# Side-chain changes in a minibinder against an N-acetyltransferase

An arginine, the middle one of three in a row, projected from a loop of the target, an N-acetyltransferase. The loop led into a helix bearing more arginines, and a neighboring helix offered a small nonpolar patch around a proline. All structures and outcomes described here were computed, and none was measured in a laboratory.

Target sequence: MTQHIARHPAPRTDPHTPVRPAGEHDIAELVRLRALLFETLDGDFFTASSTGDDWRHSLATVLKEQLATDTVRILVVDGVDSLAACGFGFVEQRLPGPNRPNGLSGHVTGVVTDPAFRRRGHSRAIMRGLLDWFREREVPRVDLYASHDGEPLYRALGFVPHPDPALCGRP

Starting binder, 72 residues: PSREELIAQLIFYMRSFYDYTEKDAKEVIETAEKHGMLDYFLSKVAEAIANGNDEDLIDPLLDEVDAFLDAQ

This is the structural model for those sequences.
């Protein structure tokens, strides 16, 4: 019994959520998903007085560069004639220490699922793909800032609150 | 686990596995209670907990919840 269960194909993950690396053809949809993400955050406190198109053009330029950068991973899930979800992973060389002997630090941001494609596990699939990528790169720790609605996903994946408070300042 | 703990766990599964917002997950609980389906779903949650939150038990449960909602 137990032996035969262990020999069967791995238990099904969500069969509707193949995750793939983004390409240049995805840039317009990545910009749309990032705008959508800010609509779902408390972005009212960060609304700029300038037009909304300046940051979108800048984002498209940055995305083109990041797609060619080996310390950045952009994962997506296809929808119908659109992207259903995306997420970003970054690896940065920081100072080695006992908790991070190689000094590598991972960071996840921009995880968003289009509301039209919810209830399909897309954000979970994106996160698993990013965590696999960090593991391949021997990144010992990954940080993120969790939205209220995203926190249960990250907690289920093993993320825990950082013991030190996050502080922000202006130079 | 108490009934309240099982409800909380079902909400956590919906939010963590299928991207439910907190509001939508709570509405599912209310809908399931109105239609006499909540205790059935909670029995499946209890089974998943007893088996170490086995994803092979959680995914079919959430698919059943989705099917129930689609039938409404």
């Amino acid at each position: 019994m137990t032996q035969h269960i262990a020999r069967h194909p791995a238990p099904r993950t969500d069969p509707h959520t193949p995750v793939r690396p983004a390409g240049e053809h995805d840039i317009a949809e990545l910009v749309r998903l990032r705008a959508l993400l800010f609509e779902t955050l408390d972005g009212d406190f960060f609304t700029a007085s300038s037009t909304g198109d300046d940051w979108r053009h800048s984002l498209a330029t940055v995305l083109k560069e990041q797609l060619a950068t080996d310390t950045v991973r952009i994962l997506v899930v296809d929808g119908v004639d659109s992207l259903a979800a995306c997420g970003f992973g970054f690896v940065e060389q920081r100072l080695p220490g006992p908790n991070r002997p190689n000094g590598l630090s991972g960071h996840v941001t921009g995880v968003v699922t289009d509301p039209a494609f919810r209830r399909r596990g897309h954000s979970r699939a994106i996160m698993r793909g990013l965590l696999d990528w960090f593991r391949e790169r021997e990144v010992p720790r990954v940080d993120l800032y969790a939205s209220h609605d995203g926190e249960p996903l990250y907690r289920a994946l093993g993320f825990v609150p950082h013991p030190d408070p996050a502080l922000c300042g202006r130079p | 686990p108490s009934r309240e703990e099982l409800i909380a766990q079902l909400i956590f599964y919906m939010r963590s596995f299928y991207d439910y917002t907190e509001k939508d997950a709570k509405e599912v609980i209310e809908t399931a209670e109105k239609h006499g389906m909540l205790d059935y779903f909670l029995s499946k949650v209890a089974e998943a907990i007893a088996n170490g939150n086995d994803e092979d038990l959680i995914d079919p449960l959430l698919d059943e919840v989705d099917a129930f909602l689609d039938a409404q």

At the start, that central arginine, target R119, met Y18 and Y20 from a loop of the binder and D66 and D70 from its fourth helix. The binder's first helix lay against target P152. Each candidate was made from the working design, the best sequence so far, and compared with it.

## 1. Candidate R15->M

Following R15->M, the complex showed improved predicted binding. In helix 1 of the binder, R15 had formed a salt bridge with target D149, hydrogen-bonded to the backbone of H148 and rested on P152. Methionine gave up the polar bonds and packed against D149 and P152.

The pose shifted, bringing binder D19 to the backbone of target H122 and binder D24 into a salt bridge with target R118. A flexible, uncharged side chain may have let the whole binder settle more favorably. M15 was carried forward.

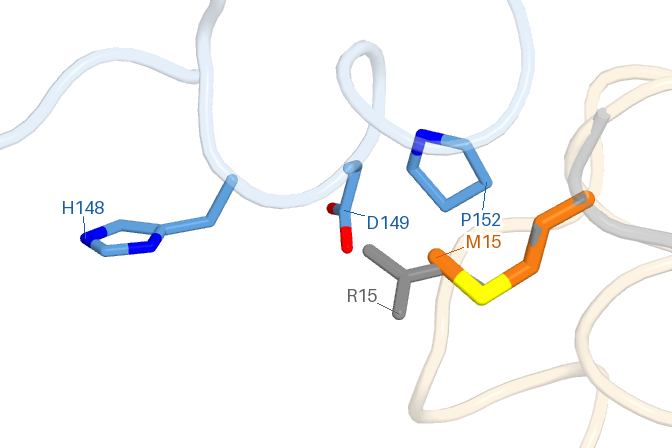
R15->M near target H148, D149 and P152, with the old binder overlaid on the new pose, the old side chain gray, the new one orange and target residues blue. Dashes in these pictures mark polar contacts in a single prediction; only those that persist from model to model count as bonds in the text.

## 2. Candidate A67->Y

Under A67->Y, predicted affinity for the target held steady. Neither alanine nor tyrosine at this helix 4 position kept a lasting contact with the target, so the added ring apparently had nothing to engage. The working design retained A67.

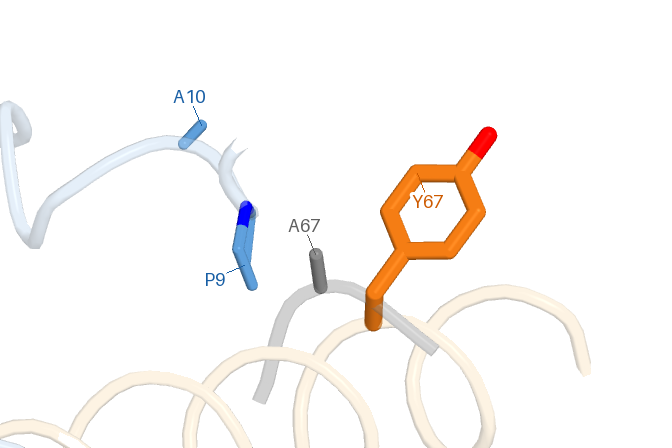
A67->Y, shown with target P9 and A10.

## 3. Candidate D66->N

The next change was D66->N, and computed affinity improved. In helix 4, D66 had formed salt bridges with target R12 and R119. Asparagine lost these but kept the hydrogen bond from its own backbone to R119. It also packed against that arginine and bonded to both its backbone and its side chain.

An amide can donate as well as accept hydrogen bonds, which probably suited this exposed loop. As the pose moved, binder D59 paired with target R124 and binder D24 left R118. N66 joined the working design.

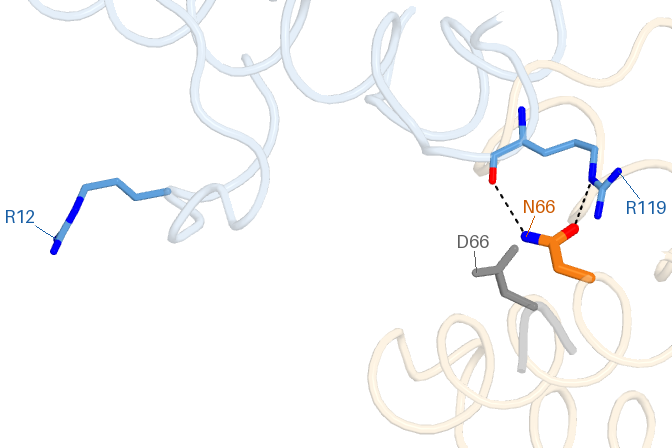
D66->N beside target R12 and R119.

## 4. Candidate F12->M with N66->Y

When it came to F12->M with N66->Y, modelled binding became far worse. In helix 1, F12 had covered target P152 and A156, whereas methionine reached only P152. Y66 abandoned the bonds to target R119 and lay against target H8. In the altered pose, binder D19, D59 and L69 lost contact with target R118, R124 and R119, respectively.

Both changes removed interactions, so the loss could not be assigned to either alone. Neither was kept.

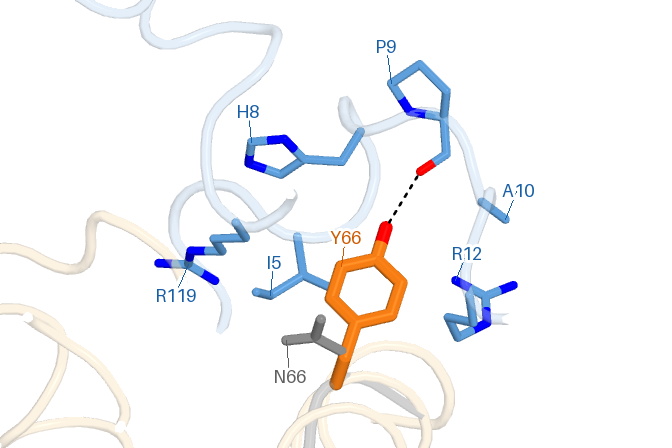
N66->Y with target H8, R12 and R119 among the residues drawn, the old binder overlaid on the new pose.

## 5. Candidate D19->E

The D19->E variant was predicted to bind the target less well. From the binder's loop, D19 had hydrogen-bonded to the backbone of target H122 and S123 and to the S123 side chain. These residues begin a helix, where free backbone NH groups commonly welcome a carboxylate.

Glutamate reached further, bonding to the backbone from R119 through S123. Its broader contacts did not explain the decline, although ordering a longer side chain may have carried a cost. D19 stayed.

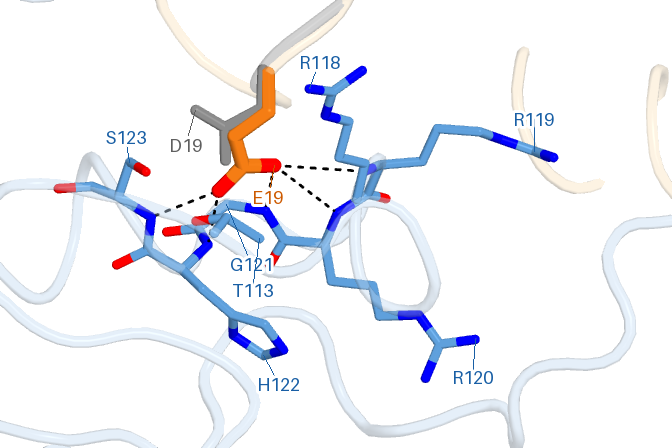
D19->E beside target T113 and R118 through S123, with the old binder superposed on the new pose.

## 6. Candidate Y18->R

With Y18->R in place, the binder was expected to bind the target better. This loop position kept its backbone-to-backbone hydrogen bond and its packing with target R119, and arginine extended the packing to R120. Next door, binder D19 gained contacts with target T113 and G121 while ceasing to pack on S123. Binder D59 lost its salt bridge to R124.

Adding positive charge beside an arginine-rich loop would ordinarily seem unfavorable, but the longer reach and the reseating of D19 may have outweighed any repulsion. R18 was adopted.

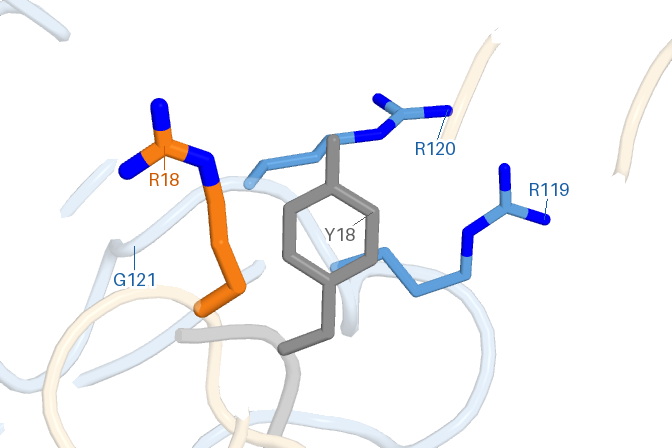
Y18->R alongside target R119, R120 and G121.

## 7. Candidate R18->F

Following R18->F, the complex showed impaired predicted binding. Phenylalanine held the backbone bond and packing with target R119 but missed R120. Binder D19 slipped from T113 and G121 back onto S123, and binder D59 regained R124. The contacts thus resembled those seen with tyrosine, suggesting that an aromatic ring, with or without a hydroxyl, fitted less well than arginine. R18 remained.

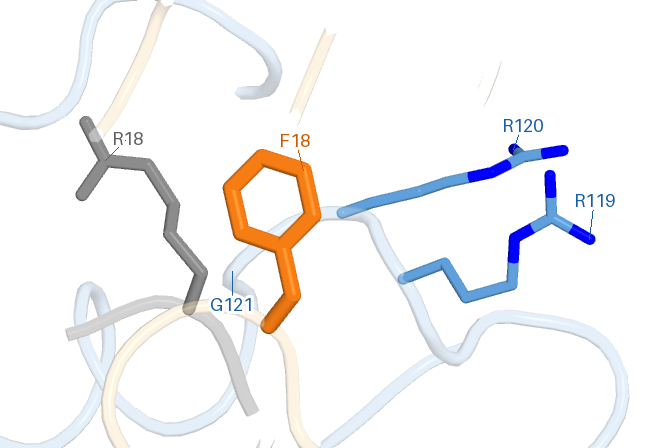
R18->F alongside target R119, R120 and G121.

## 8. Candidate S16->A with F17->G

Under S16->A and F17->G, predicted affinity went up. At the end of helix 1, alanine rested on target P152 as serine had. F17 had leaned on target R124, whereas glycine only grazed G121 and R124. That arginine exchanged binder E55 for D59 as its salt-bridge partner and also lay near the like charge of binder R18.

Smaller residues may have eased a tight approach, and glycine often helps a helix turn into a loop. Their separate contributions were unresolved, and both changes were carried forward.

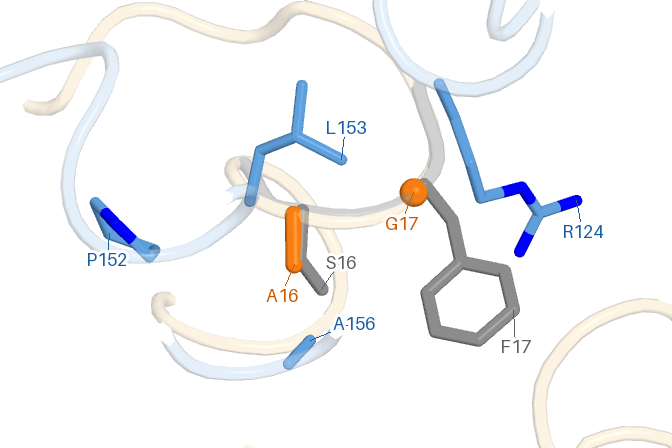
S16->A and F17->G facing target R124, P152, L153 and A156.

## 9. Candidate R18->Y with Y20->E

The next candidate combined R18->Y and Y20->E in the loop, and computed affinity worsened. Y18 kept the backbone bond and lay along target R119 through G121. E20 still touched R119 but lost the hydrogen bond that tyrosine had made, and no salt bridge replaced it. Among other rearrangements, binder D19 left target G121 and binder F12 left R155.

Candidate 6 suggested that losing R18 contributed, while the effect of E20 alone remained unknown. The working design was unchanged.

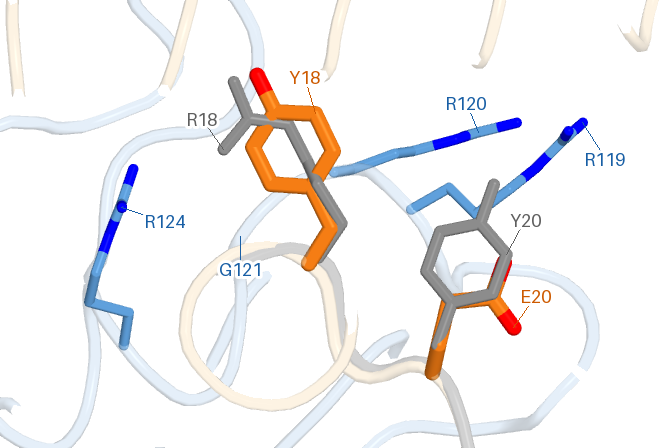
R18->Y and Y20->E near target R119, R120, G121 and R124, with the old binder overlaid on the new pose.

## 10. Candidate A16->L with G17->L

As for A16->L with G17->L, modelled binding became much worse. Alanine had sat against target P152 and glycine had scarcely met the target. With the leucines, the binder could not be placed reliably, so no new contacts could be read. Crowding at the end of helix 1 was a reasonable inference, though either leucine or both could have been responsible. A16 and G17 were retained.

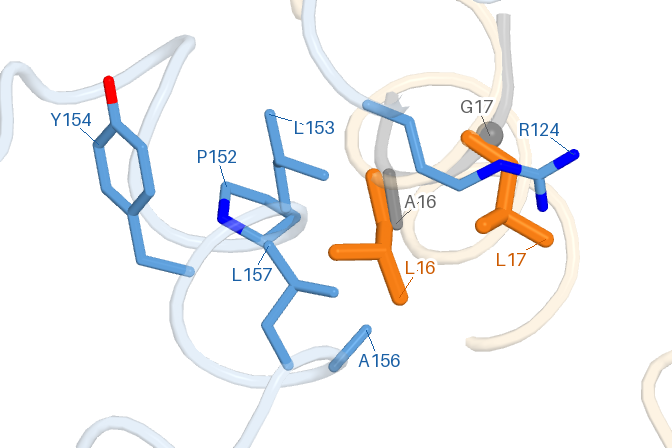
A16->L and G17->L superposed on the earlier design's pose, near target R124, P152, L153 and A156.

## 11. Candidate D19->A

The D19->A variant was predicted to bind far more weakly. Aspartate had nestled against target T113, R118 and G121 while bonding to the backbone of G121, H122 and S123 and to the S123 hydroxyl. Alanine merely brushed R118. The pose shifted, and binder L69 came away from target R119. A methyl group cannot accept hydrogen bonds, so the loop had probably lost its anchor. D19 was kept.

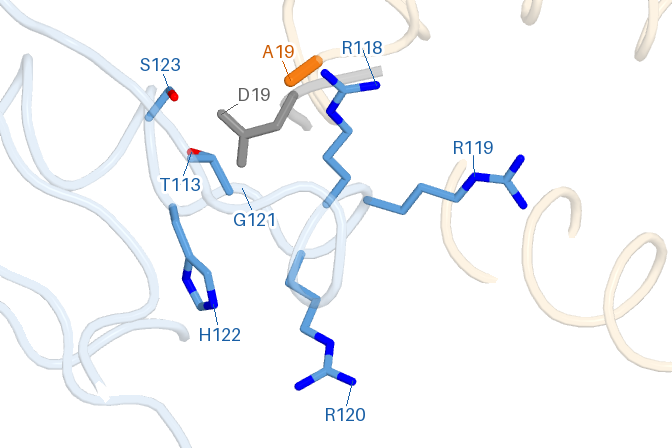
D19->A beside target T113 and R118 through S123.

## 12. Candidate F12->Y with L69->S

With F12->Y and L69->S in place, the binder was expected to bind much less well. F12 had packed against target P152, R155 and A156. Tyrosine added hydrogen bonds to the backbone of P152 and A156 but no longer packed on A156. In helix 4, serine hardly reached target R119, which leucine had supported.

Each change made a nonpolar side chain more polar, and lost packing at either site could have mattered. Both were set aside.

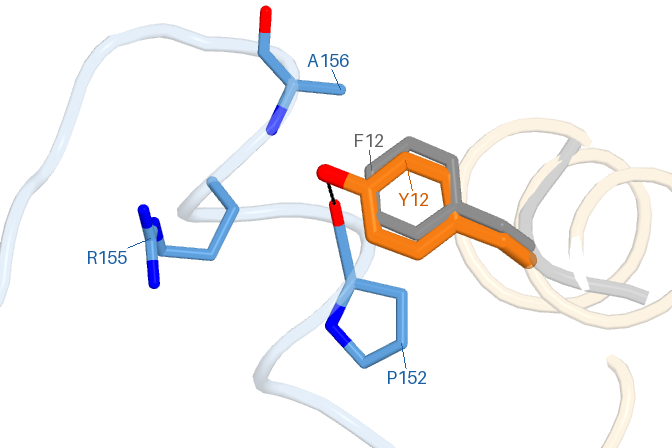
F12->Y against target P152, R155 and A156.

## 13. Candidate N66->Q

The change N66->Q came next, and computed affinity fell. Glutamine offered the same amide as asparagine on a chain longer by one methylene, yet the hydrogen bonds to target R119 gave way to a glancing contact. Binder L69 and D70 also lost their hold on that arginine. The placement of the amide therefore seemed as important as its chemistry. N66 stayed in the working design.

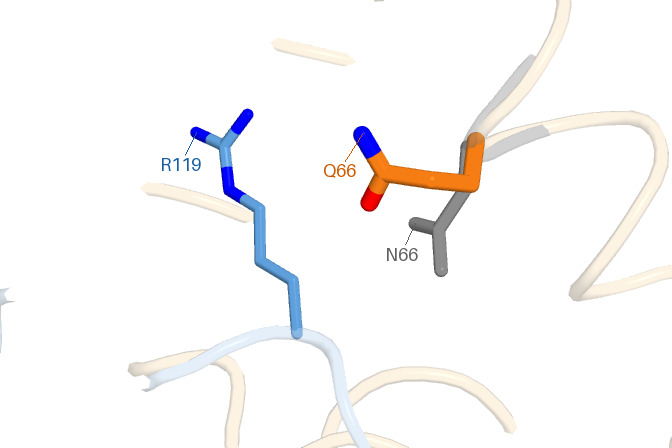
N66->Q beside target R119, with the old binder superposed on the new pose.

## 14. Candidate D19->Q

Following D19->Q, the complex showed greatly impaired predicted binding. Of the hydrogen bonds made by aspartate, glutamine kept only that to the backbone of target S123, and it packed on S123 and L153 instead of T113, R118 and G121. Binder N66 also lost hydrogen bonds to target R119.

Together with the glutamate and alanine variants, this suggested that the site favored both a negative charge and a short side chain. D19 was retained.

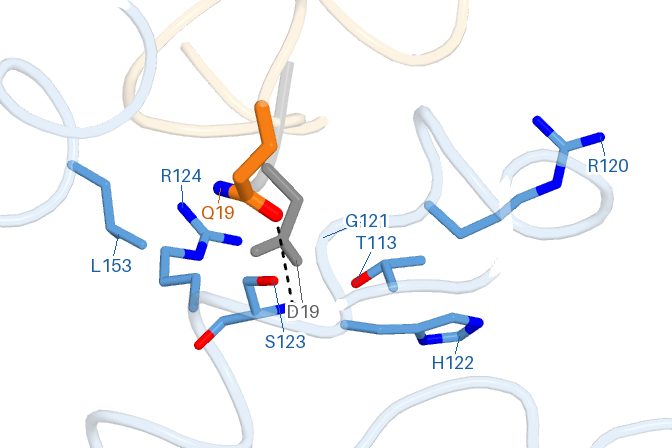
D19->Q among target T113, G121, H122, S123 and L153.

## 15. Candidate D59->Y

Under D59->Y, predicted affinity went down. In helix 4, tyrosine replaced the salt bridge to target R124 with a hydrogen bond and packing. Binder E55 switched from target R128 to R124, and binder R18 was no longer close to the like charge of R124. The earlier arrangement, with an acid for each of these target arginines, was probably the better match. D59 remained.

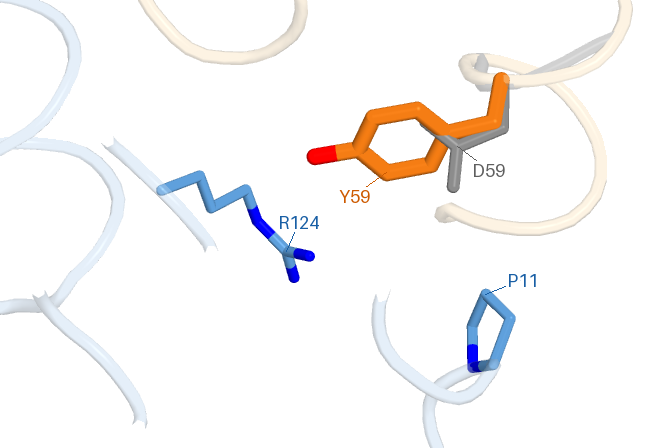
D59->Y near target P11 and R124, with the old binder overlaid on the new pose.

## 16. Candidate R18->G

In the case of R18->G, modelled binding became far worse. The backbone hydrogen bond to target R119 survived, but the packing on R119 and R120 vanished. Binder F12 lost target R155, D19 lost T113, and the backbone of N66 lost its bond to R119. Glycine removed contact surface and may also have loosened the binder's loop, especially next to G17. The change was not kept.

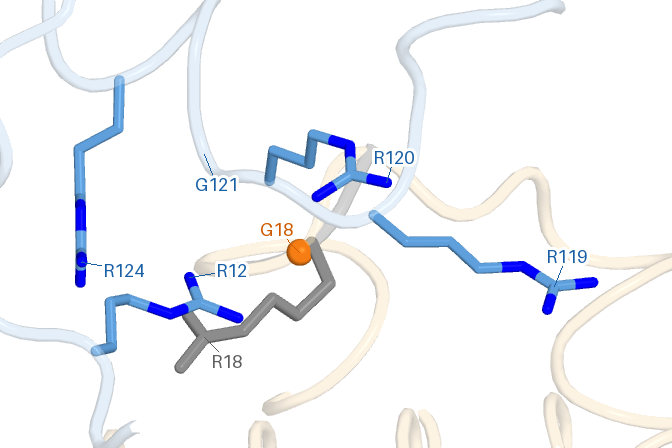
R18->G with target R12, R119, R120, G121 and R124.

## 17. Candidate M15->L

The M15->L variant was predicted to bind the target much more weakly. Methionine had spanned target D149 and P152, whereas the shorter, branched leucine touched only P152. Binder E22 came near the like charge of D149, while binder F12 and D19 lost target R155 and T113, respectively. Since methionine had also surpassed arginine, the position appeared to suit a chain that was both unbranched and neutral. M15 stayed.

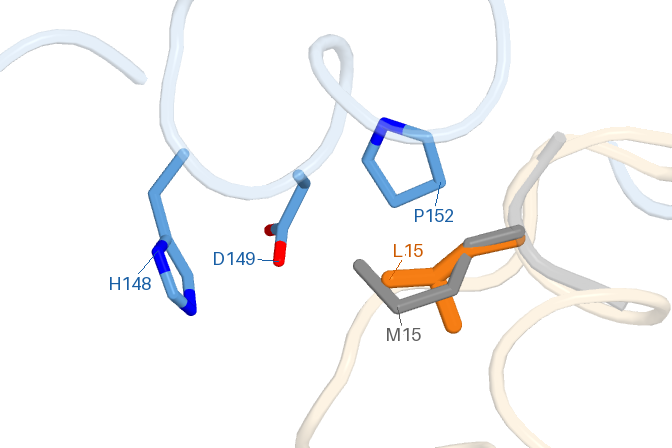
M15->L near target H148, D149 and P152.

## The resulting design and what the target favored

The best design overall was candidate 8, which carried R15->M, S16->A, F17->G, Y18->R and D66->N. Its predicted binding was far better than that of the start, and its interface was modelled with confidence.

Final binder: PSREELIAQLIFYMMAGRDYTEKDAKEVIETAEKHGMLDYFLSKVAEAIANGNDEDLIDPLLDEVNAFLDAQ

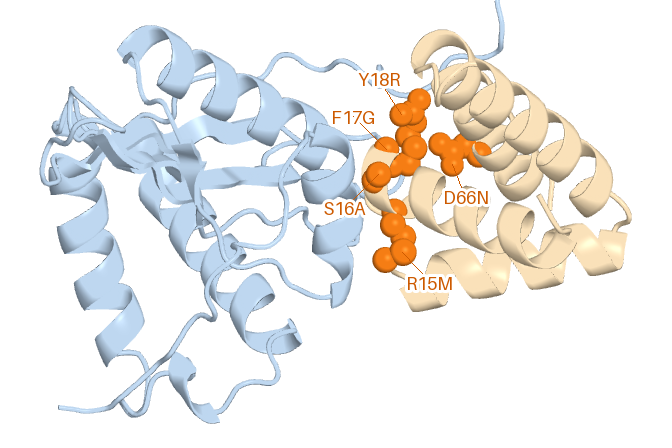
The whole final complex, with the target pale blue, the binder pale orange and the side chains that differ from the start shown as orange spheres.

At the target's arginine-rich loop, the predictions favored aspartate at binder position 19, facing the backbone of G121 through S123. Glutamate was poorer there, and alanine and glutamine much poorer. At position 18 they favored arginine, lying along target R119 and R120, over aromatic rings and especially glycine. Asparagine at 66 was preferred to aspartate or glutamine for bonding to R119. Binder Y20, L69 and D70 also surrounded that arginine, although none was varied alone.

Around target P152, the predictions favored methionine at binder position 15 over arginine or leucine. They also supported phenylalanine at 12 and small residues at 16 and 17, on the weaker evidence of paired changes. On the target's basic helix, the preferred arrangement paired binder D59 with R124 and E55 with R128.

The changes to avoid, by these predictions, were those that added bulk at the end of helix 1, lengthened the short polar side chains at 19 and 66, or stripped the side chains from 18 and 19. Additional hydrogen bonds or salt bridges did not reliably improve modelled binding, and a side chain's length and shape appeared to matter as much as its charge.